The target was a type II toxin-antitoxin system RelE/ParE family toxin from Gammaproteobacteria, possibly one domain of it: MGNQSTTIRITKTFDNTVDSAISHLALYTNEDDVIDRVIALINHFETHVLDNPYIYSRCIELTQLGVASVREFNYDGFRILYEVQKNRDDSLTIEVLLLLLQNQSIQNQLIEHCLLYK

The starting binder was a nanobody (VHH), numbered sequentially here: DVQLVESGGGSVQAGGSLRLSCAASGRTKRVFIMAWFRQAPGKEREFVVAIGRLTGDTSYADSVKGRFTISVDNAKDTVYLQMNSLKPEDTAVYYCAASKSLYPGLTTYQYWGLGTQVTVSS

A model of the two together, with the target as the first chain:
């Protein structure tokens, strides 16, 4: 049985997009309910991605922009964009990049959160 | 809207152990990171350890690695700091802090406790 470990690394950009998603959805529904959905999303993501980091498809929109390394997890109307990085000791790091709502433009979110706010 | 209350501080001889607790109350659902800082007399407040409540990720200052362990009981909104192999240089007021951010590195902490004194004598 292998002893390979997998860890999740939260990026500042992901944190910013989570905050934006909570703020946006709280305009239309109870904030505590939105937070519960985000908690469930993150728990579900962690469970599935730690078990099989490569199971989910690459993000089509980013592949079309020349970035083929980003994968997409979909749950409850949310999209989590992430990468899998193999470390020098053969362990894996899952780098969590963005949270998107189902109808959000990746290009606009990259401009808002990655180019202007780091 | 979030209050943090530390407990468990006290005096102990070098080599001893203490367990600190920090209970969060109020609007705690959005608090995703909890941390311990410490401040010795005449020194700047320094980072000790943080834990992400959802992922369990931890980050320790080099000076405490291997001696201190943070844990969280999400049902009680409480974090614990187990401090073993205590040294006189660990003497400080220990503060609990909390953040609404998921990002543990450069997070600005919005909520702070009043602190609990830890004194380690030779």
């Amino acid at each position: 049985m292998g002893n390979q470990s997998t860890t999740i690394r939260i990026t500042k950009t992901f944190d910013n997009t989570v905050d934006s998603a909570i703020s946006h959805l709280a305009l239309y529904t109870n904030e505590d309910d939105v937070i519960d959905r985000v908690i469930a999303l993150i728990n579900h993501f962690e469970t599935h991605v730690l078990d099989n980091p490569y199971i989910y498809s690459r993000c089509i929109e980013l592949t079309q922009l020349g970035v083929a390394s980003v994968r997409e997890f979909n749950y409850d109307g949310f999209r989590i964009l992430y990468e899998v990085q193999k470390n020098r000791d053969d362990s894996l790091t899952i780098e969590v990049l963005l949270l998107l709502l189902q109808n959000q433009s990746i290009q606009n979110q990259l401009i808002e959160h990655c180019l202007l706010y780091k | 809207d979030v209050q943090l209350v530390e407990s468990g501080g006290g005096s102990v001889q070098a080599g001893g152990s203490l367990r600190l607790s920090c209970a969060a109350s109020g609007r705690t659902k959005r608090v995703f990171i909890m941390a311990w800082f410490r401040q010795a007399p005449g020194k700047e407040r320094e980072f000790v350890v943080a834990i992400g409540r959802l992922t369990g990720d931890t980050s320790y200052a080099d000076s405490v690695k291997g001696r201190f362990t943070i844990s969280v009981d999400n049902a009680k909104d409480t974090v614990y700091l187990q401090m073993n192999s205590l040294k006189p240089e660990d003497t400080a007021v220990y503060y609990c802090a909390a953040s609404k951010s998921l990002y543990p590195g450069l997070t600005t902490y919005q909520y702070w406790g009043l602190g609990t004194q830890v004194t380690v004598s030779s």

The site was mostly helical, with target Ile8 to Thr11 forming a strand and loop alongside. It mixed hydrophobic residues (Phe14, Val18, Ile22, Ile35, Ile39, Ile42) with acidic ones (Asp15, Asp19, Glu31, Asp32, Asp36, Glu46). All structures and binding changes below came from computation, and none was observed experimentally. Each mutant was built on the baseline, meaning the best design up to that point.

## Mutant 1: Thr55 to Ser

Thr55, in the binder's CDR2, only grazed target Glu46. Removing its methyl group was predicted to be deleterious, and the mutant could not be placed reliably. So faint a contact did not explain the loss.

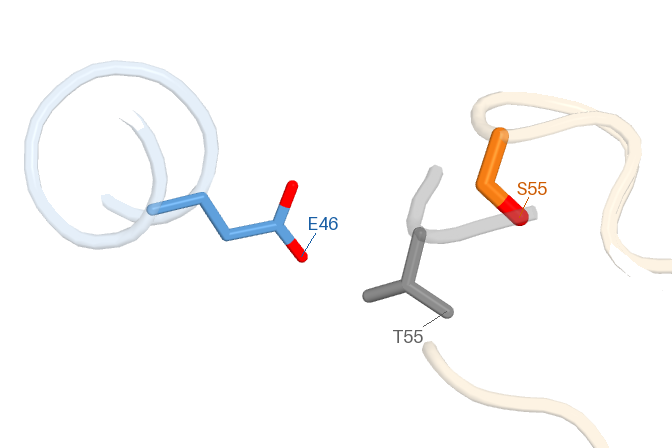
Thr55 to Ser near target Glu46, with the old side chain gray, the new one orange and target residues blue. These views use one predicted model apiece and draw its polar contacts as dashes; the discussion ignores those that don't recur across predictions.

## Mutant 2: Leu54 to Met, Tyr103 to Leu

CDR2's Leu54 rested on target Ile39 and Ile42, while CDR3's Tyr103 lay against target Thr11, Lys12 and Asp15. Predicted binding was much weaker, with no dependable pose. Either mutation could have disrupted packing.

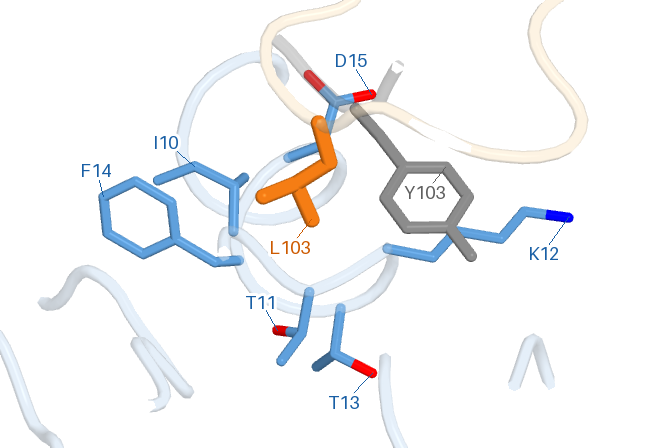
Tyr103 to Leu, laid onto the earlier pose, beside target Ile10 through Asp15.

## Mutant 3: Asp57 to Glu, Gln110 to Asp

Asp57 in CDR2 brushed target Ile8, and Gln110 in CDR3 made no persistent contact. The pair was predicted to be beneficial and became the baseline. Contacts at both positions stayed as they were, leaving the gain unexplained.

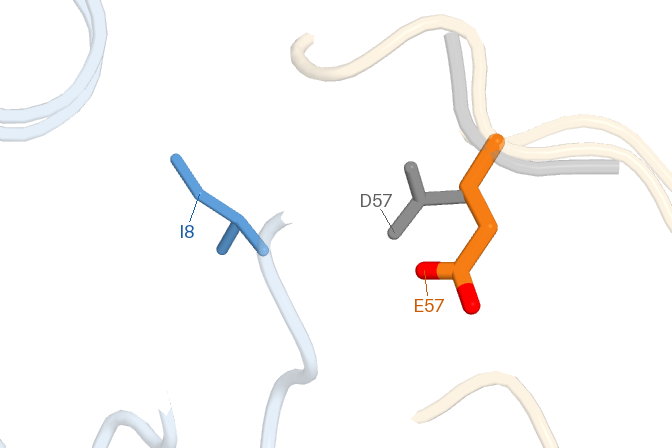
Asp57 to Glu near target Ile8.

## Mutant 4: Lys29 to Asp, Glu57 to Asp

CDR1's Lys29 formed a salt bridge with target Asp36 and leaned on Asp32 and Ile35. Binder Glu57 skimmed target Ile8. Together the mutations were predicted to be strongly deleterious, and no reliable pose emerged. Repulsion between binder Asp29 and the target's aspartates was plausible, though that mutation was not tested alone.

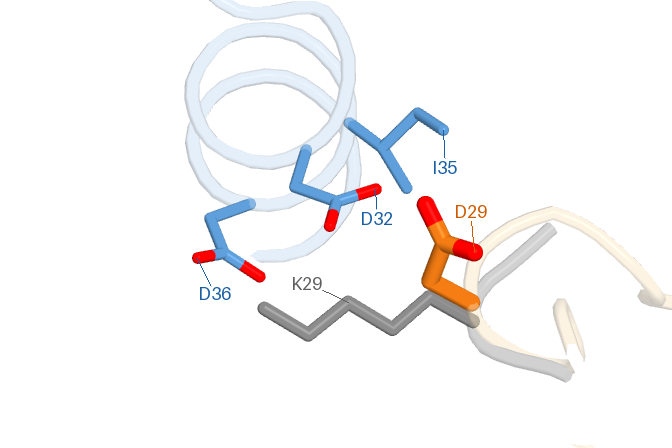
Lys29 to Asp, laid onto the earlier pose, near target Asp32, Ile35 and Asp36.

## Mutant 5: Lys29 to Arg

This time the lysine bridging to target Asp36 was mutated alone. The change was predicted to be neutral, so Lys29 stayed. Arginine kept the salt bridge and the Ile35 packing, suggesting that either long, positive side chain suited this acidic patch.

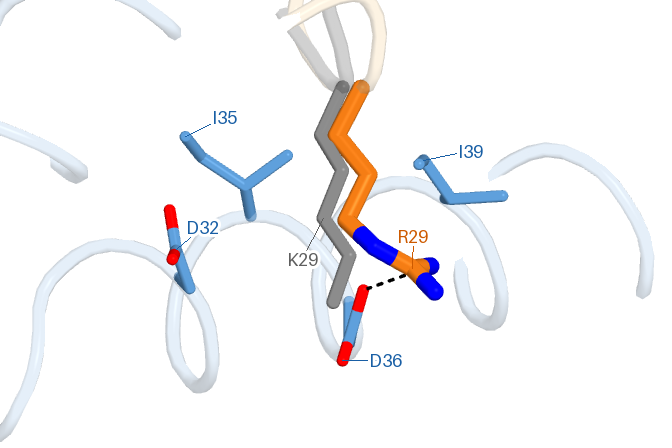
Lys29 to Arg beside target Asp32, Ile35, Asp36 and Ile39.

## Mutant 6: Ser101 to Gly, Leu102 to Phe

In CDR3, Ser101 and the backbone of Leu102 both hydrogen-bonded to target Asp15, and the leucine side chain nestled against target Phe14, Val18 and Ile42. Predicted binding was far weaker, without a trustworthy pose. Glycine might have loosened the loop, or phenylalanine crowded the patch.

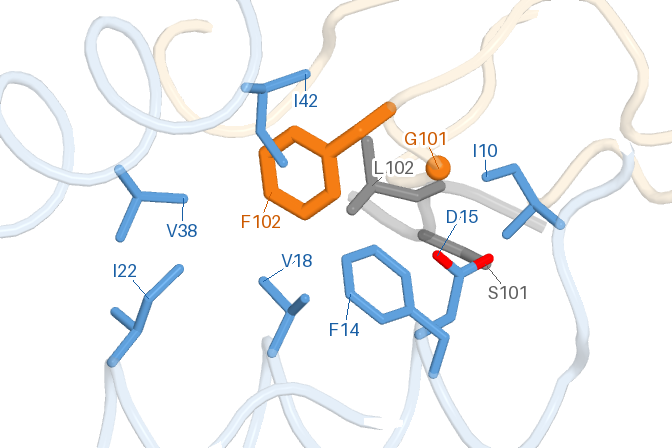
Ser101 to Gly and Leu102 to Phe, with target residues including Phe14, Asp15, Val18 and Ile42.

## Mutant 7: Pro104 to Leu

Pro104 in CDR3 made only glancing contact with target Ile10. Predicted binding was stronger with leucine, which joined the baseline. Leu104 had no lasting target contact, so the benefit may have come from freeing the loop of proline's backbone restraint.

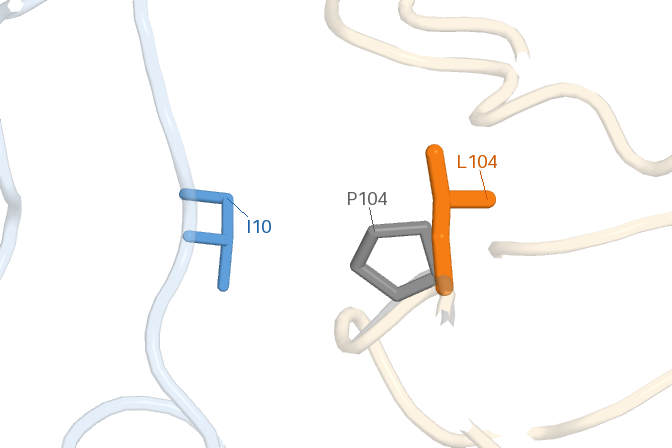
Pro104 to Leu near target Ile10.

## Mutant 8: Leu102 to Tyr

Leu102 occupied the patch formed by target Phe14, Val18 and Ile42. Tyrosine there was predicted to be highly deleterious. It kept the backbone bond to Asp15 and touched Val18 and Ile42, but lost Phe14. Binder Arg30 also left target Asp19 and Ile22 for Glu31. The larger, polar ring probably fitted poorly, which new CDR2 contacts with target Ile10 did not offset.

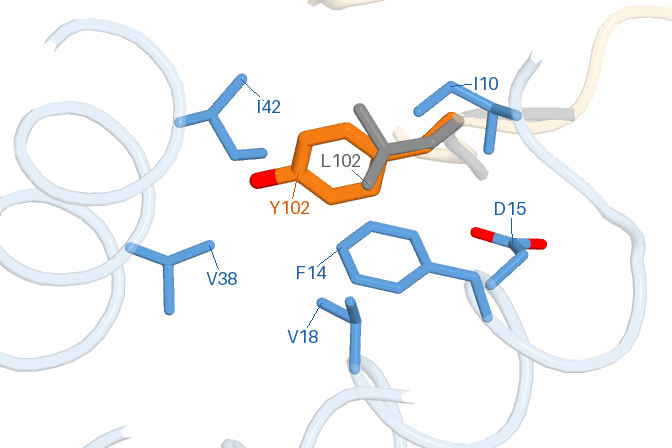
Leu102 to Tyr among target Ile10, Phe14, Asp15, Val18, Val38 and Ile42.

## Mutant 9: Tyr103 to Gly

Tyr103 covered target Thr11, Lys12 and Asp15. With the side chain removed, predicted binding was weaker. Gly103 scarcely reached target Ile10 and Asp15, and although other binder residues picked up contacts, these apparently could not replace the ring's broad surface.

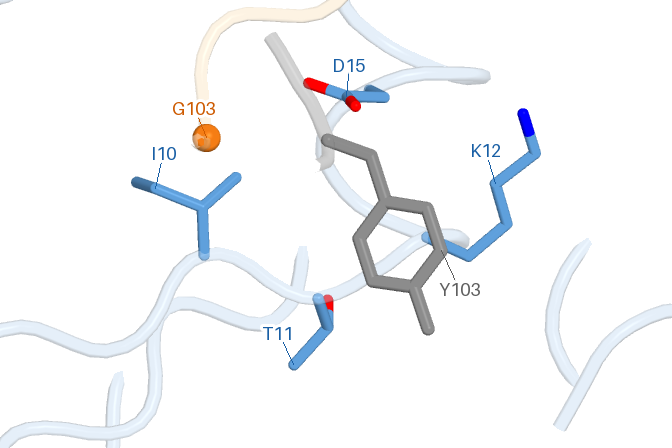
Tyr103 to Gly beside target Ile10, Thr11, Lys12 and Asp15.

## Mutant 10: Thr55 to Asp, Leu106 to Ser

Thr55 lightly touched target Glu46, and CDR3's Leu106 had no regular partner on the target. The combination was predicted to be strongly deleterious. Neither new residue held a contact. An added negative charge near Glu46 might have hurt, but the two effects could not be separated.

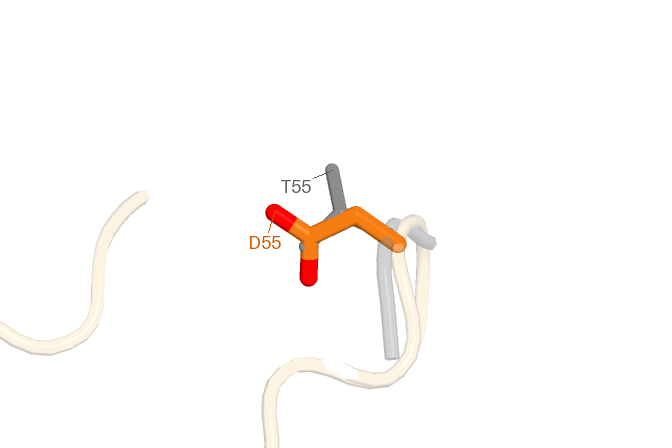
Thr55 to Asp, with the old binder laid onto the new pose and no target residue close enough to draw.

## Mutant 11: Phe32 to Val

In the baseline, CDR1's Phe32 sat against target Ile39. Valine made predicted binding much weaker, and the pose became uncertain. It was probably too short to fill the ring's space.

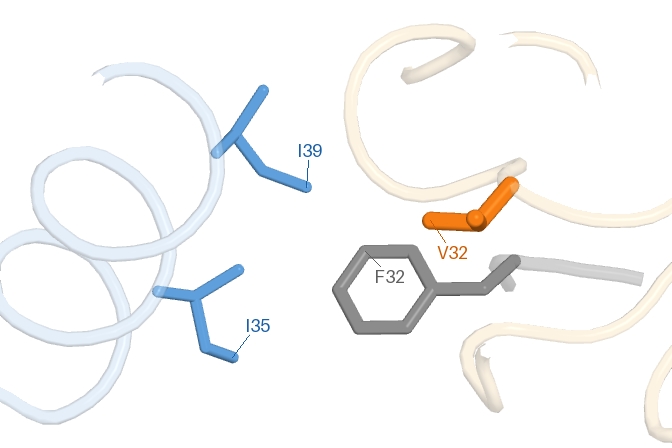
Phe32 to Val near target Ile35 and Ile39.

## Mutant 12: Leu54 to Lys

Leu54 lay across target Ile39 and Ile42. The mutation was predicted to be deleterious. The binder shifted, with Lys54 touching Ile35 and Ile39, and binder Lys29 trading its salt bridge with target Asp36 for one with Glu31. A charged tip likely suited the isoleucine surface poorly.

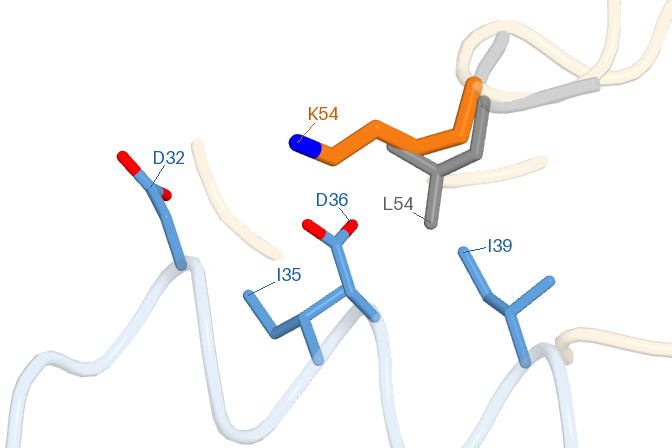
Leu54 to Lys, with the old binder laid onto the new pose, near target Asp32, Ile35, Asp36 and Ile39.

## Mutant 13: Phe32 to Leu

The ring touching target Ile39 was next replaced by leucine. Predicted binding was far weaker, and Leu32 held no stable target contact. Taken with valine, this suggested that the position needed the ring's size or shape as well as hydrophobicity.

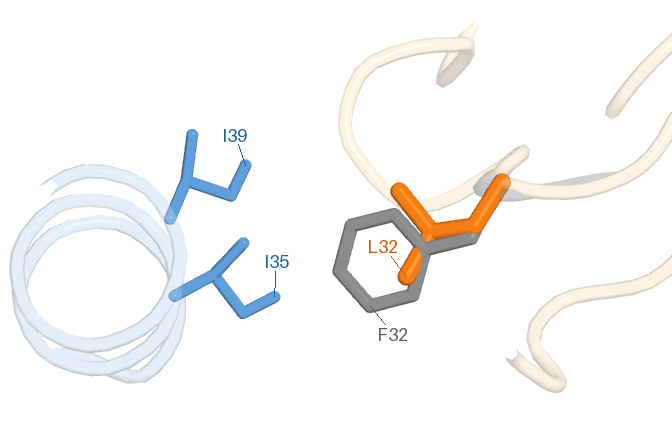
Phe32 to Leu near target Ile35 and Ile39.

## Mutant 14: Ser101 to Val

Ser101 donated a hydrogen bond to target Asp15. Valine was predicted to be severely deleterious. It merely pressed against Asp15, and new CDR2 contacts with the target's strand did not compensate. A branched, nonpolar group may have sat awkwardly against the carboxylate.

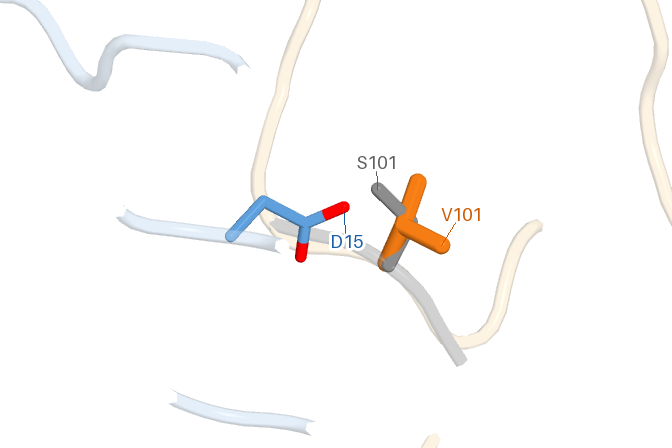
Ser101 to Val beside target Asp15.

## Mutant 15: Tyr103 to Pro

Tyr103 spanned target Thr11, Lys12 and Asp15. With proline, predicted binding was much weaker. Pro103 touched Ile10 and Asp15 but gave up Thr11 and Lys12. Since it fared worse than glycine, backbone strain may have added to the loss of the ring.

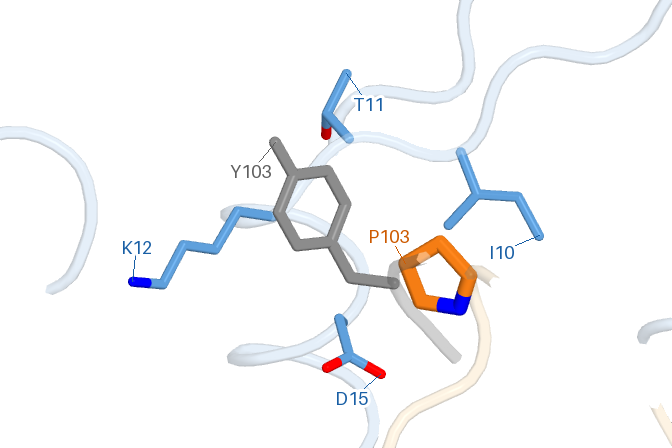
Tyr103 to Pro beside target Ile10, Thr11, Lys12 and Asp15.

## Mutant 16: Ser101 to Tyr

Here the serine bonded to target Asp15 became a large aromatic residue. Predicted binding was essentially unchanged, and Ser101 was retained. Tyr101 lay along target Asp15 and Asp19, while the backbone of binder Tyr103 gained a hydrogen bond to Asp15. Serine's bond thus seemed replaceable if other contacts made up for it.

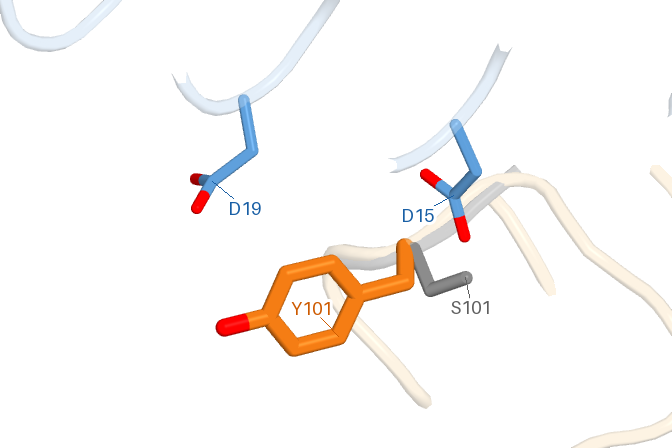
Ser101 to Tyr beside target Asp15 and Asp19.

## Mutant 17: Leu102 to Ile

Leu102 reached target Phe14, Val18 and Ile42. Its isomer was predicted to be deleterious. Ile102 kept Phe14, Val18 and the backbone bond to Asp15, and added packing against Ile10 and Asp15, but lost Ile42. Branching nearer the backbone probably spoiled the fit.

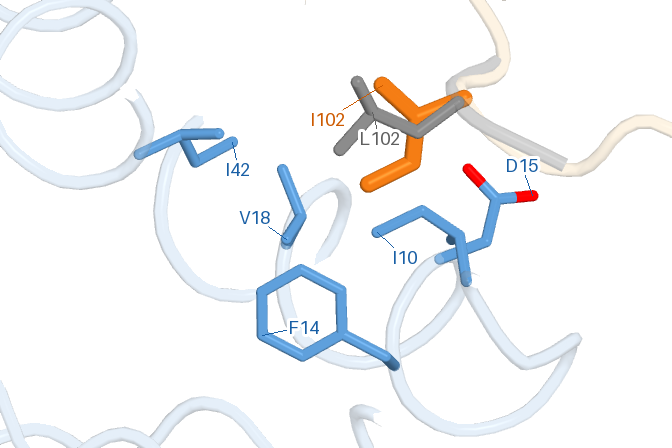
Leu102 to Ile among target Ile10, Phe14, Asp15, Val18 and Ile42.

## Mutant 18: Leu106 to Thr

Leu106 had no consistent contact with the target. Threonine was predicted to be beneficial and was kept. It made no steady contact either, but binder Thr55 settled against target Ile8 and Ile10, and binder Glu57 against target Arg9. Binder Arg27 lost its salt bridge with target Glu31. The gain was presumably indirect, perhaps through CDR3's shape.

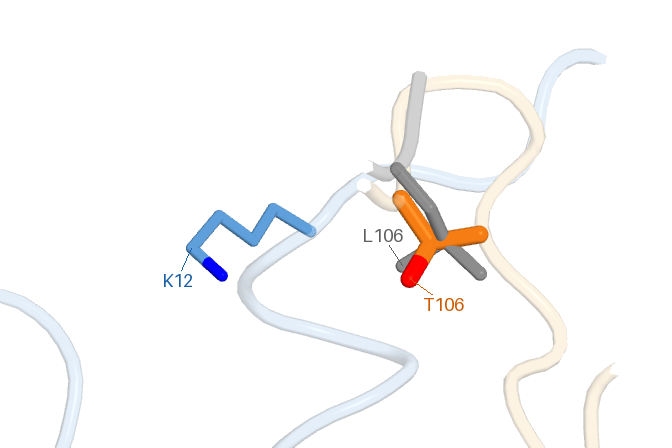
Leu106 to Thr near target Lys12.

## The final design and what the target wants

The best design carried Asp57 to Glu, Pro104 to Leu, Leu106 to Thr and Gln110 to Asp. Its predicted binding was much stronger than the starting nanobody's, with a confidently modelled interface.

Final sequence: DVQLVESGGGSVQAGGSLRLSCAASGRTKRVFIMAWFRQAPGKEREFVVAIGRLTGETSYADSVKGRFTISVDNAKDTVYLQMNSLKPEDTAVYYCAASKSLYLGTTTYDYWGLGTQVTVSS

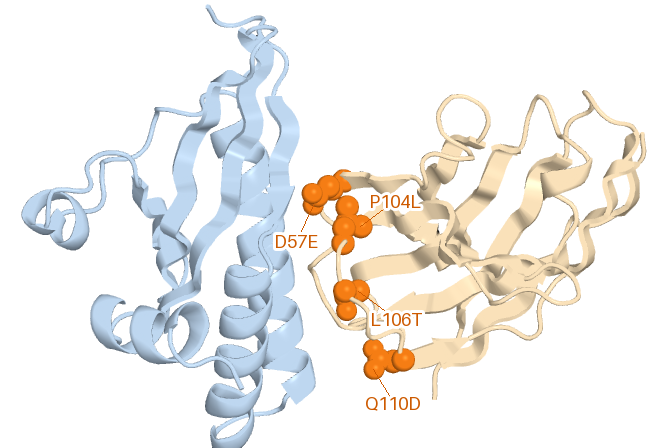
The final complex, with the target pale blue, the binder pale orange and side chains that differ from the start as orange spheres.

The predictions favored well-fitted hydrophobic side chains on the binder: Leu102 against target Phe14, Val18 and Ile42, Leu54 against Ile39 and Ile42, and Phe32 against Ile39. They also favored Tyr103 over target Thr11, Lys12 and Asp15, with Asp15 hydrogen-bonded by binder Ser101 and the Leu102 backbone. Tyrosine was tolerated at 101.

Positive CDR1 residues matched the target's acids. In the final model, binder Arg27 paired with Asp32, Arg30 with Asp19 and Lys29 with Asp36, and arginine served equally well at 29. Along the target's strand, binder Thr55 packed against Ile8 and Ile10, while Glu57 touched Arg9 and hydrogen-bonded to the Ile10 backbone.

The predictions disfavored smaller aliphatic residues at binder position 32, lysine at 54, serine at 55, valine at 101, tyrosine or isoleucine at 102, and glycine or proline at 103. Aspartate at 29 or 55 looked risky, though each was tried only in a pair. Every predicted gain came from positions with little or no target contact when mutated, so the favored approach was to preserve the central contacts and vary the loop residues around them.